# Editing a helical minibinder against a peptidase M23 domain-containing protein

The target is a peptidase M23 domain-containing protein from the Parcubacteria group, possibly just one domain of it. The site combines helices near its N-terminus with neighboring loops.

Target sequence: MKSFLLKLYQRRLLPMDELIKVADDPIWDNKKSQNIYSFPLLSDRDWLAVGKKIARGISADQIYRVGNFLTAVSPQSHIGPYKHAIDFLVPDGTKILAAADGKVVEFCECHSVWGDDEKFRDKLNFITLEHANGEYSQCCHLAWRSVSDLGLQKGDKVLAGQQIGIVGKTGWTDREHLHFLVFRIDKLIGNPFPFYSVQIRFK

Starting 83-residue minibinder: MTFEEKLKALPEELGAQISRDLEDNEAAKDRHIKAIEENPNLSEEEKQRKIALVEMVLVDYNQSIKDLVDELLEIQKKMKEEQ

Modelled complex:
Amino acid sequence: MKSFLLKLYQRRLLPMDELIKVADDPIWDNKKSQNIYSFPLLSDRDWLAVGKKIARGISADQIYRVGNFLTAVSPQSHIGPYKHAIDFLVPDGTKILAAADGKVVEFCECHSVWGDDEKFRDKLNFITLEHANGEYSQCCHLAWRSVSDLGLQKGDKVLAGQQIGIVGKTGWTDREHLHFLVFRIDKLIGNPFPFYSVQIRFK
Amino acid sequence: MTFEEKLKALPEELGAQISRDLEDNEAAKDRHIKAIEENPNLSEEEKQRKIALVEMVLVDYNQSIKDLVDELLEIQKKMKEEQ
């Protein structure tokens, strides 16, 4: 028992020096999604005008447009395997939609607090979907209970455009937004980043 | 359970190794940050980006270790139940 558990643990480790090299590898810069995704939001209002109100205090060089939405980069957290995450500047109460047909594989909806402090990092609500071609999407900063109130549970299939949650400013954040990520899993032994984000191709 | 309690629930040698690895990770972070700060070929903007990357790697690595501890505890529980 003791030797077996120790060997399992040791197989999962690379030195941190090597992990920093992997995380800083420019290979992440150019990986694109295999699937083509819908936006995880309805295009039903002047989202650019809404986003400008939320963007107050963000440097202009950190704000960019994706489709009909205003988005922000996060240069201290959207790096390495997380490089291609997108922060959509949308208000609390905004419906979150499945970006492609998929299956609910994980969610957390039990938190109802937020703050601009790292102590809120573990207070994040999110939902993760599995899609075709080994790709996953994750939506973060969901409102309390916004998944189960839709009648969704782990294992359920969803269709592109189906509501899967509500934006709700939970966890470590300073403003209303949807944090959206598409990633692929790389299960190399010893890699503590078992995933990498991809440049999302939108319809 | 707290993380400290989880380590104590694992075999003593394994718990001690995990604790040492967490300490070693912190030291590696400090070495990398110092090397970045002292690198004359990096602009201040590049230094800030690379420091943020090192700090993110530490956070994610420590979280992966915590997740693996939970997995190991589950494996240990199942092995005891099969006895």
């Amino acid at each position: 028992m003791k030797s077996f558990l120790l060997k399992l643990y040791q197989r999962r480790l690379l030195p941190m020096d090597e992990l920093i090299k992997v995380a800083d590898d420019p290979i992440w810069d150019n990986k694109k999604s295999q699937n083509i995704y819908s936006f995880p939001l309805l295009s039903d209002r002047d989202w650019l005008a809404v986003g400008k109100k939320i963007a107050r205090g963000i440097s202009a060089d950190q704000i960019y447009r994706v489709g009909n939405f205003l988005t922000a980069v996060s240069p201290q957290s959207h790096i390495g395997p997380y490089k291609h995450a997108i922060d959509f500047l949308v208000p609390d109460g905004t419906k979150i939609l499945a970006a492609a047909d998929g299956k609910v594989v994980e969610f957390c909806e039990c938190h109802s607090v937020w703050g601009d402090d790292e102590k809120f990092r573990d207070k994040l609500n999110f939902i993760t979907l599995e899609h075709a071609n080994g790709e996953y999407s994750q939506c973060c900063h969901l409102a309390w209970r916004s998944v189960s109130d839709l009648g969704l549970q782990k294992g359920d299939k969803v269709l592109a455009g189906q509501q899967i949650g509500i934006v709700g400013k939970t966890g470590w954040t300073d403003r209303e937004h949807l944090h959206f990520l598409v990633f692929r899993i790389d299960k190399l032994i010893g890699n503590p980043f078992p995933f990498y984000s991809v440049q999302i191709r939108f319809k | 359970m707290t993380f400290e309690e989880k380590l104590k629930a694992l075999p003593e040698e394994l718990g001690a190794q995990i604790s040492r690895d967490l300490e070693d990770n912190e030291a590696a972070k400090d070495r990398h940050i110092k090397a970045i700060e002292e690198n004359p070929n990096l602009s201040e903007e590049e230094k800030q980006r690379k420091i943020a990357l090192v700090e993110m790697v530490l956070v994610d690595y420590n979280q992966s270790i915590k997740d693996l501890v939970d997995e190991l505890l589950e494996i240990q529980k199942k092995m005891k139940e099969e006895q």

All structures here are computer models, and binding effects are predicted from them, not measured.

## Candidate 1: I75E

Binder I75, in helix 3, becomes glutamate. Its original contacts are unknown because the starting design cannot be placed reliably on the target. The candidate ranks higher and becomes the best design so far. E75 has no consistent target partner at this stage, so contacts do not explain the gain.

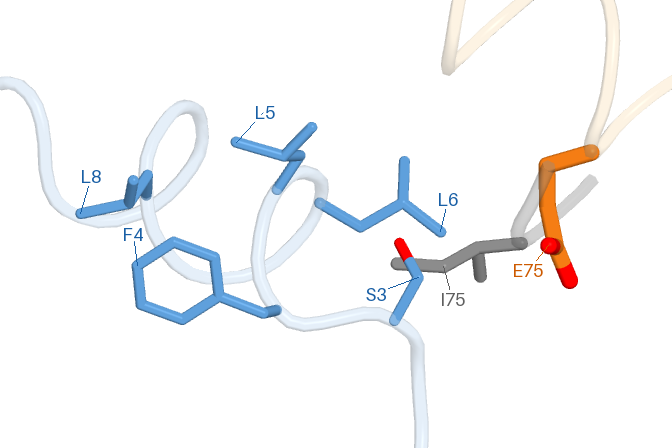
I75E near target F4, L5 and L8, with the old side chain gray, the new one orange and target residues blue. In every panel, a dashed line is a polar contact in that particular model; only those that persist from model to model count as bonds in the text.

## Candidate 2: L58V

This edit shortens helix 3's L58, which rests against target M16. The result is a poorer predicted binder and is dropped. Its placement becomes uncertain, suggesting that leucine's reach helps seat this version of the binder.

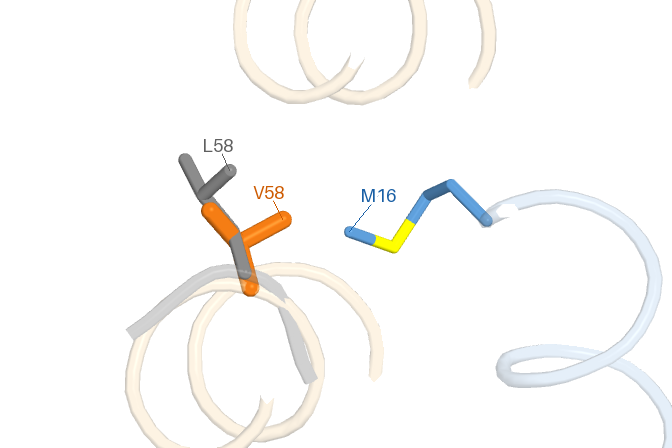
L58V beside target M16.

## Candidate 3: D60S

Serine replaces helix 3's D60, which hydrogen-bonds to target Y82, forms a salt bridge with R121 and touches P192 and F193. The calculation strongly favors the edit, and it is kept.

S60 hydrogen-bonds to the target's P192 backbone and still touches F193. Binder L53 trades target I79 for F193, while binder A52 loses its packing against target Q76. A small, neutral hydroxyl probably suits this loop because it can donate a hydrogen bond and is easier to bury than a carboxylate.

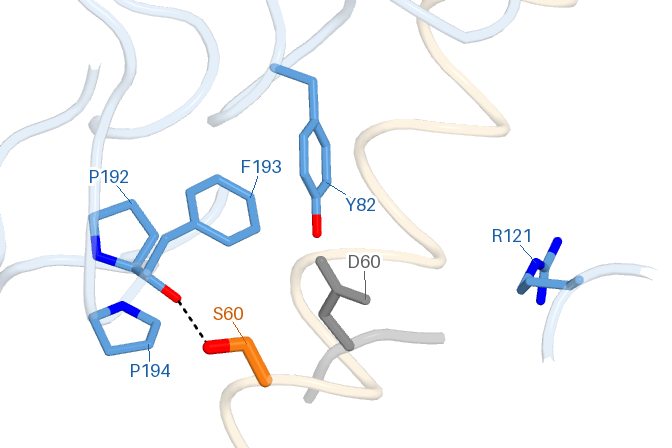
D60S among target Y82, R121, P192 and F193.

## Candidate 4: S64K + M79F

Both edits are in helix 3, where S64 has no regular partner and M79 touches target M1 and F4. Together they are predicted to boost binding, so both stay.

K64 hydrogen-bonds to the target's N191 backbone, and F79 retains only M1. Binder M56 gains target P81, while binder K80 loses target M1. Lysine's longer reach may help, but neither edit is tested alone.

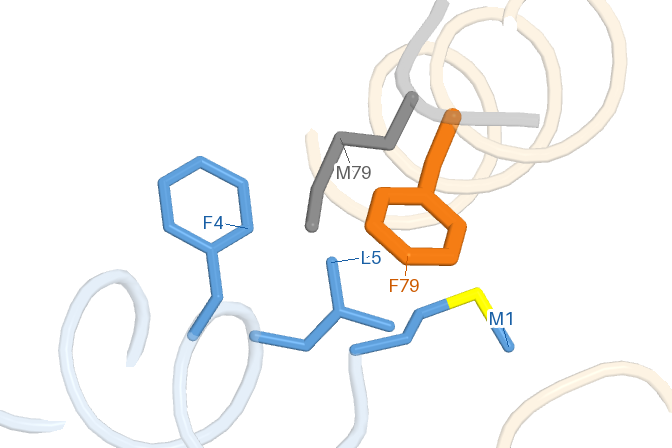
M79F near target M1, F4 and L5.

## Candidate 5: V57M + Q76F

In helix 3, V57 nestles among target L19, I20 and F193, and binder Q76 touches target M1 and L5. Replacing both ranks far lower, and neither edit is kept.

M57 adds target A23 and P192, F76 retains only L5, and binder V54 loses target I20. Crowding around position 57 is plausible, though either edit could contribute.

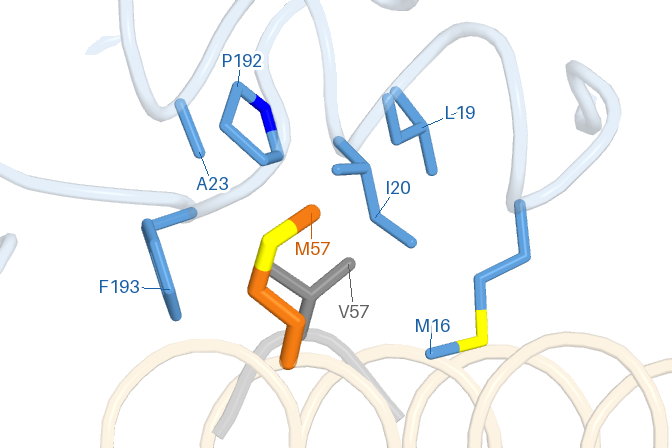
V57M among target L19, I20, A23, P192 and F193.

## Candidate 6: V57M

Now methionine alone replaces the valine facing target L19, I20 and F193. It is strongly disfavored and discarded.

M57 touches target M16, L19, P192 and F193, but binder S60 loses its hydrogen bond to the P192 backbone. This edit is sufficient for a large penalty, perhaps because the longer side chain wedges the surfaces apart.

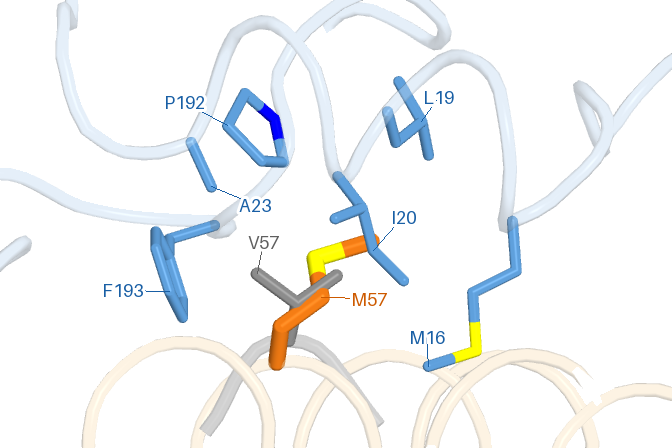
V57M near target M16, L19, P192 and F193.

## Candidate 7: E37K

This edit reverses the charge of helix 2's E37, which makes no lasting target contact. The ranking is essentially unchanged, and E37 stays. K37 finds no partner either, so charge here probably matters little to the interface.

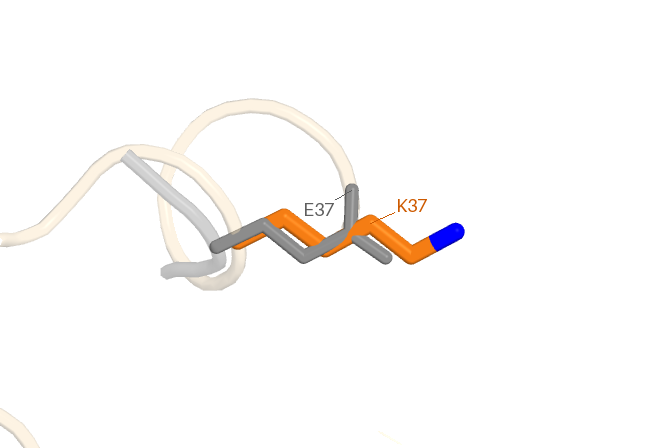
E37K, with no target residue close enough to draw.

## Candidate 8: K64H

Histidine replaces the binder lysine that hydrogen-bonds to the target's N191 backbone. This is predicted to diminish binding, so K64 remains.

H64 bonds to the target's R12 backbone instead, and binder R49 gains a salt bridge with target D24. These apparently fail to compensate for releasing the loop.

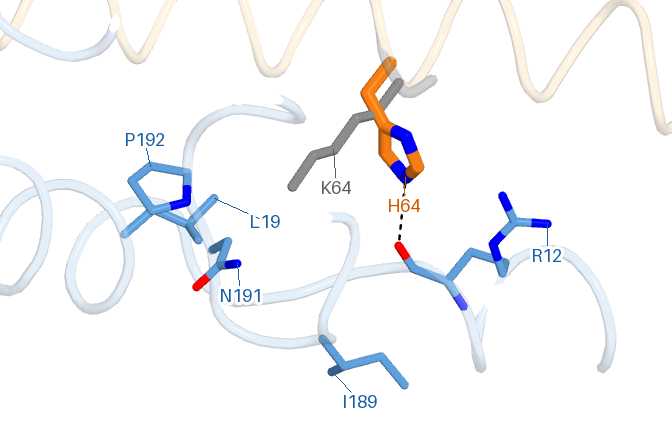
K64H near target R12, N191 and P192.

## Candidate 9: A52W + Y61M

In helix 3, A52 grazes target Q76 and I79. Y61 lies against target L13, L14, M16 and L19 and hydrogen-bonds to the L14 backbone. The edited design is a much poorer predicted binder and is set aside.

W52 meets target I79 and Y82, while M61 retains only M16 and L19. Binder M56 loses target I79, and binder V57 loses target L19. The new side chains may disturb their neighbors' packing, but their effects cannot be separated.

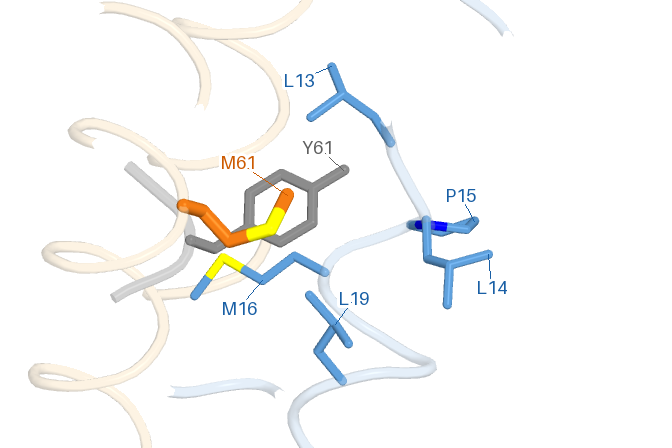
Y61M beside target L13, L14, M16 and L19.

## Candidate 10: L53W + F79V

This pair enlarges helix 3's L53, which touches target A23, D24 and F193, and shrinks binder F79, which touches target M1. It ranks far below the best design so far and is dropped.

W53 hydrogen-bonds to the target's I20 backbone and spreads onto I79, G80 and P81, while binder V79 keeps M1. Binder M56 loses target P81 and F193, so tryptophan may be displacing a useful neighbor, although F79V could also cost something.

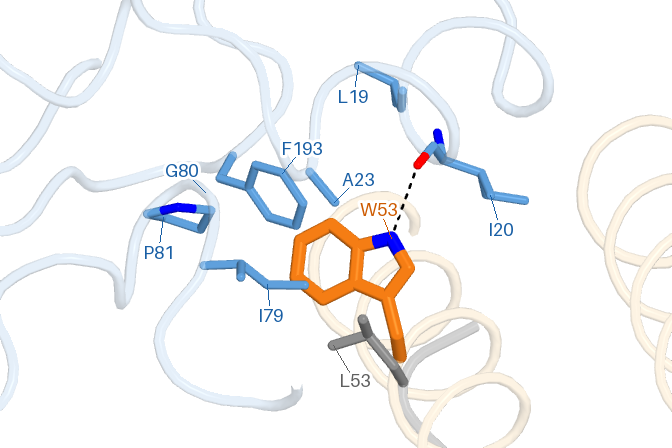
L53W near target I20, I79, P81 and F193, with the old binder superimposed on the new pose.

## Candidate 11: L58V + Y61G

Binder L58, against target M16, is shortened, and Y61 gives up the side chain contacting target L13, L14, M16 and L19. The calculation favors the pair, and both are carried forward.

V58 holds M16, G61 only brushes it, and binder V57 gains target P192. Since L58V alone ranks lower, context matters. Removing the ring may let the helix settle better, outweighing glycine's usual cost to helix stability.

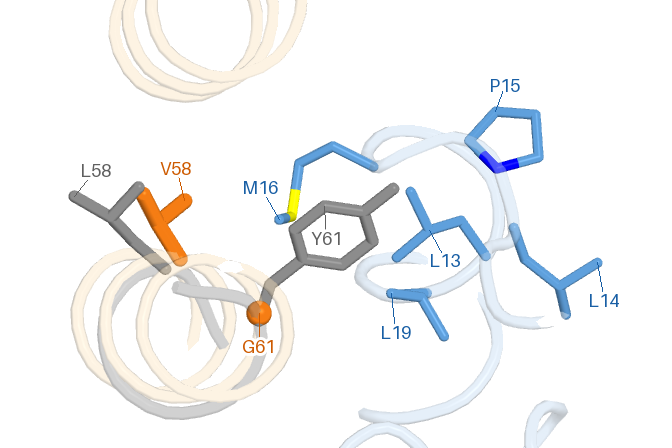
L58V + Y61G beside target L13, L14, M16 and L19.

## Candidate 12: A52I + E71L

Binder A52 skims target Q76 and I79, while E71, further along helix 3, forms a salt bridge with target R12. Making both larger hydrophobes or less polar leaves the ranking about level, and neither edit is adopted.

Binder I52 and L53 gain packing against target I79, and L71 meets target L8. The added nonpolar contact may simply offset the lost salt bridge.

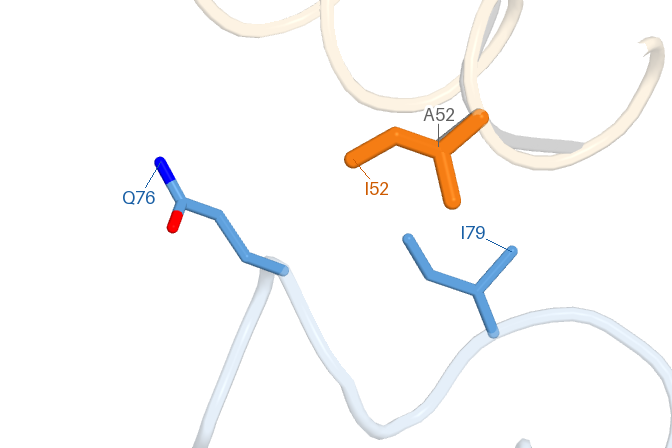
A52I near target Q76 and I79.

## Candidate 13: R31S + G61I

Serine replaces helix 2's R31, which pairs with target D17, and isoleucine replaces G61, at the edge of target M16. Predicted binding diminishes sharply, so both are discarded.

S31 has no stable partner, and I61 reaches target L19 and P192. The lost salt bridge, renewed bulk at position 61, or both could be responsible.

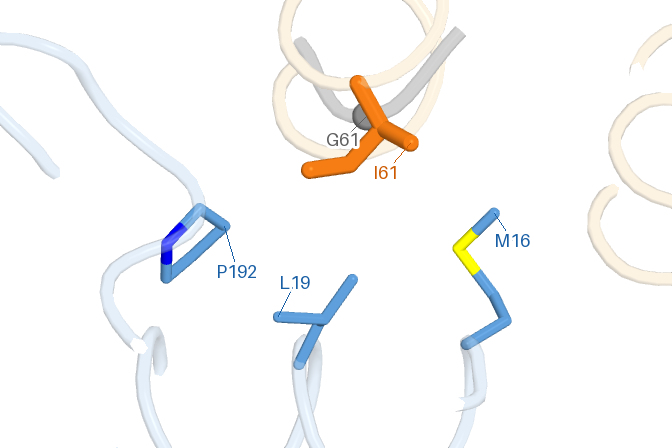
G61I near target M16, L19 and P192.

## Candidate 14: V57I

This edit adds one carbon to binder V57, enclosed by target L19, I20, P192 and F193. The candidate ranks much lower, and valine stays.

I57 keeps those partners and adds target A23, while binder R49 loses target I79. As with methionine, the likely explanation is a space too tight for anything larger than valine.

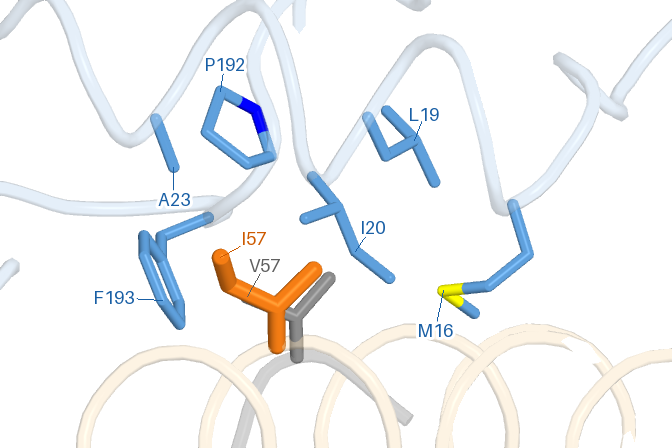
V57I among target L19, I20, A23, P192 and F193.

## Candidate 15: I18W + L53F

Aromatics replace helix 2's I18, against target Y9, and helix 3's L53, against target A23, D24 and F193. The calculation heavily disfavors the combination, which is not kept.

F53 adds target G80, but W18 disengages. Binder L14 loses target L6, and binder D21 loses its hydrogen bond and packing with target Y9. This suggests that helix 2 is unseated, without showing which edit is responsible.

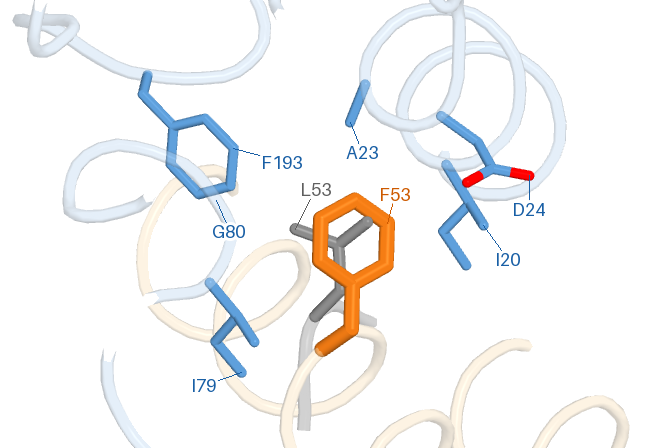
L53F near target A23, D24, G80 and F193.

## Candidate 16: A52V + V57M

Binder A52, lightly contacting target Q76 and I79, grows along with V57, which sits among target L19, I20, P192 and F193. This gives a far poorer predicted binder, and the best design so far stands.

V52 meets target I79 and M57 adds target A23. The result fits crowding at position 57, though A52V's share is unknown.

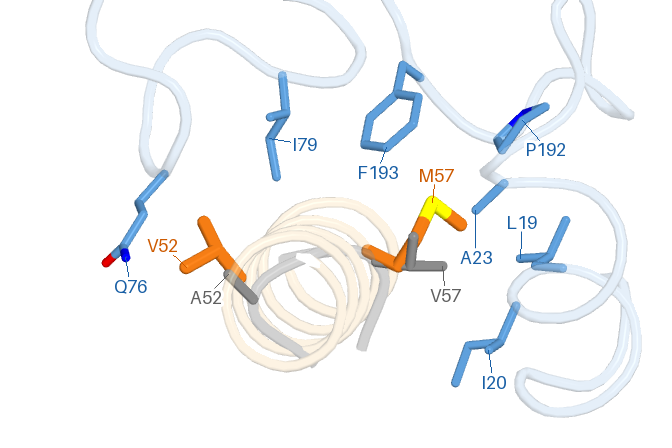
A52V + V57M near target L19, I20, A23, I79 and F193.

## What this target wants from a binder

The best design overall is candidate 11, carrying L58V + D60S + Y61G + S64K + I75E + M79F. It ranks far higher than the start, and its interface is modelled with confidence.

Final sequence: MTFEEKLKALPEELGAQISRDLEDNEAAKDRHIKAIEENPNLSEEEKQRKIALVEMVVVSGNQKIKDLVDELLEEQKKFKEEQ

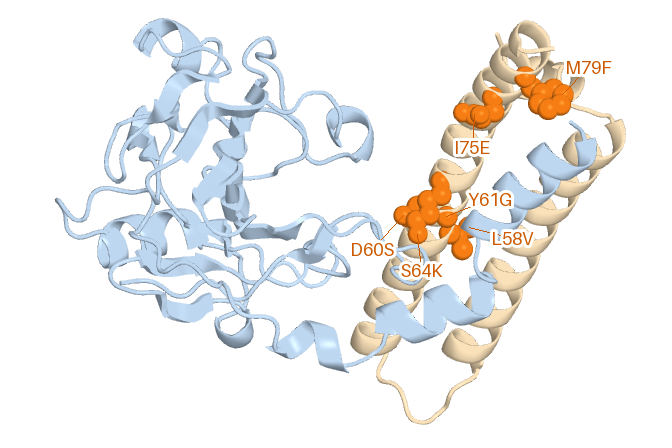
The final complex, with the target pale blue, the binder pale orange and side chains that differ from the start as orange spheres.

The predictions favor a closely fitted hydrophobic center on helix 3. Binder V57 fits among target L19, I20, P192 and F193, flanked by binder L53 and M56. Beside it, they favor hydrogen-bond donors to the target's loop backbone: a small serine at 60 for P192 and a long lysine at 64 for N191. Near target M16, valine at 58 is favored when paired with glycine at 61.

Around this center, the final model places binder L14, I18, L68 and L72 against target Y9. Binder R31, K50 and E71 form salt bridges with target D17, D24 and R12, respectively, though none is tested individually.

Above all, the predictions argue against enlarging binder position 57, and they also disfavor histidine at 64. Paired edits give less certain warnings against aromatics at 18 or 53, methionine or isoleucine at 61, and removing R31. On this modelled surface, extra contacts often fail to help when neighboring residues lose theirs.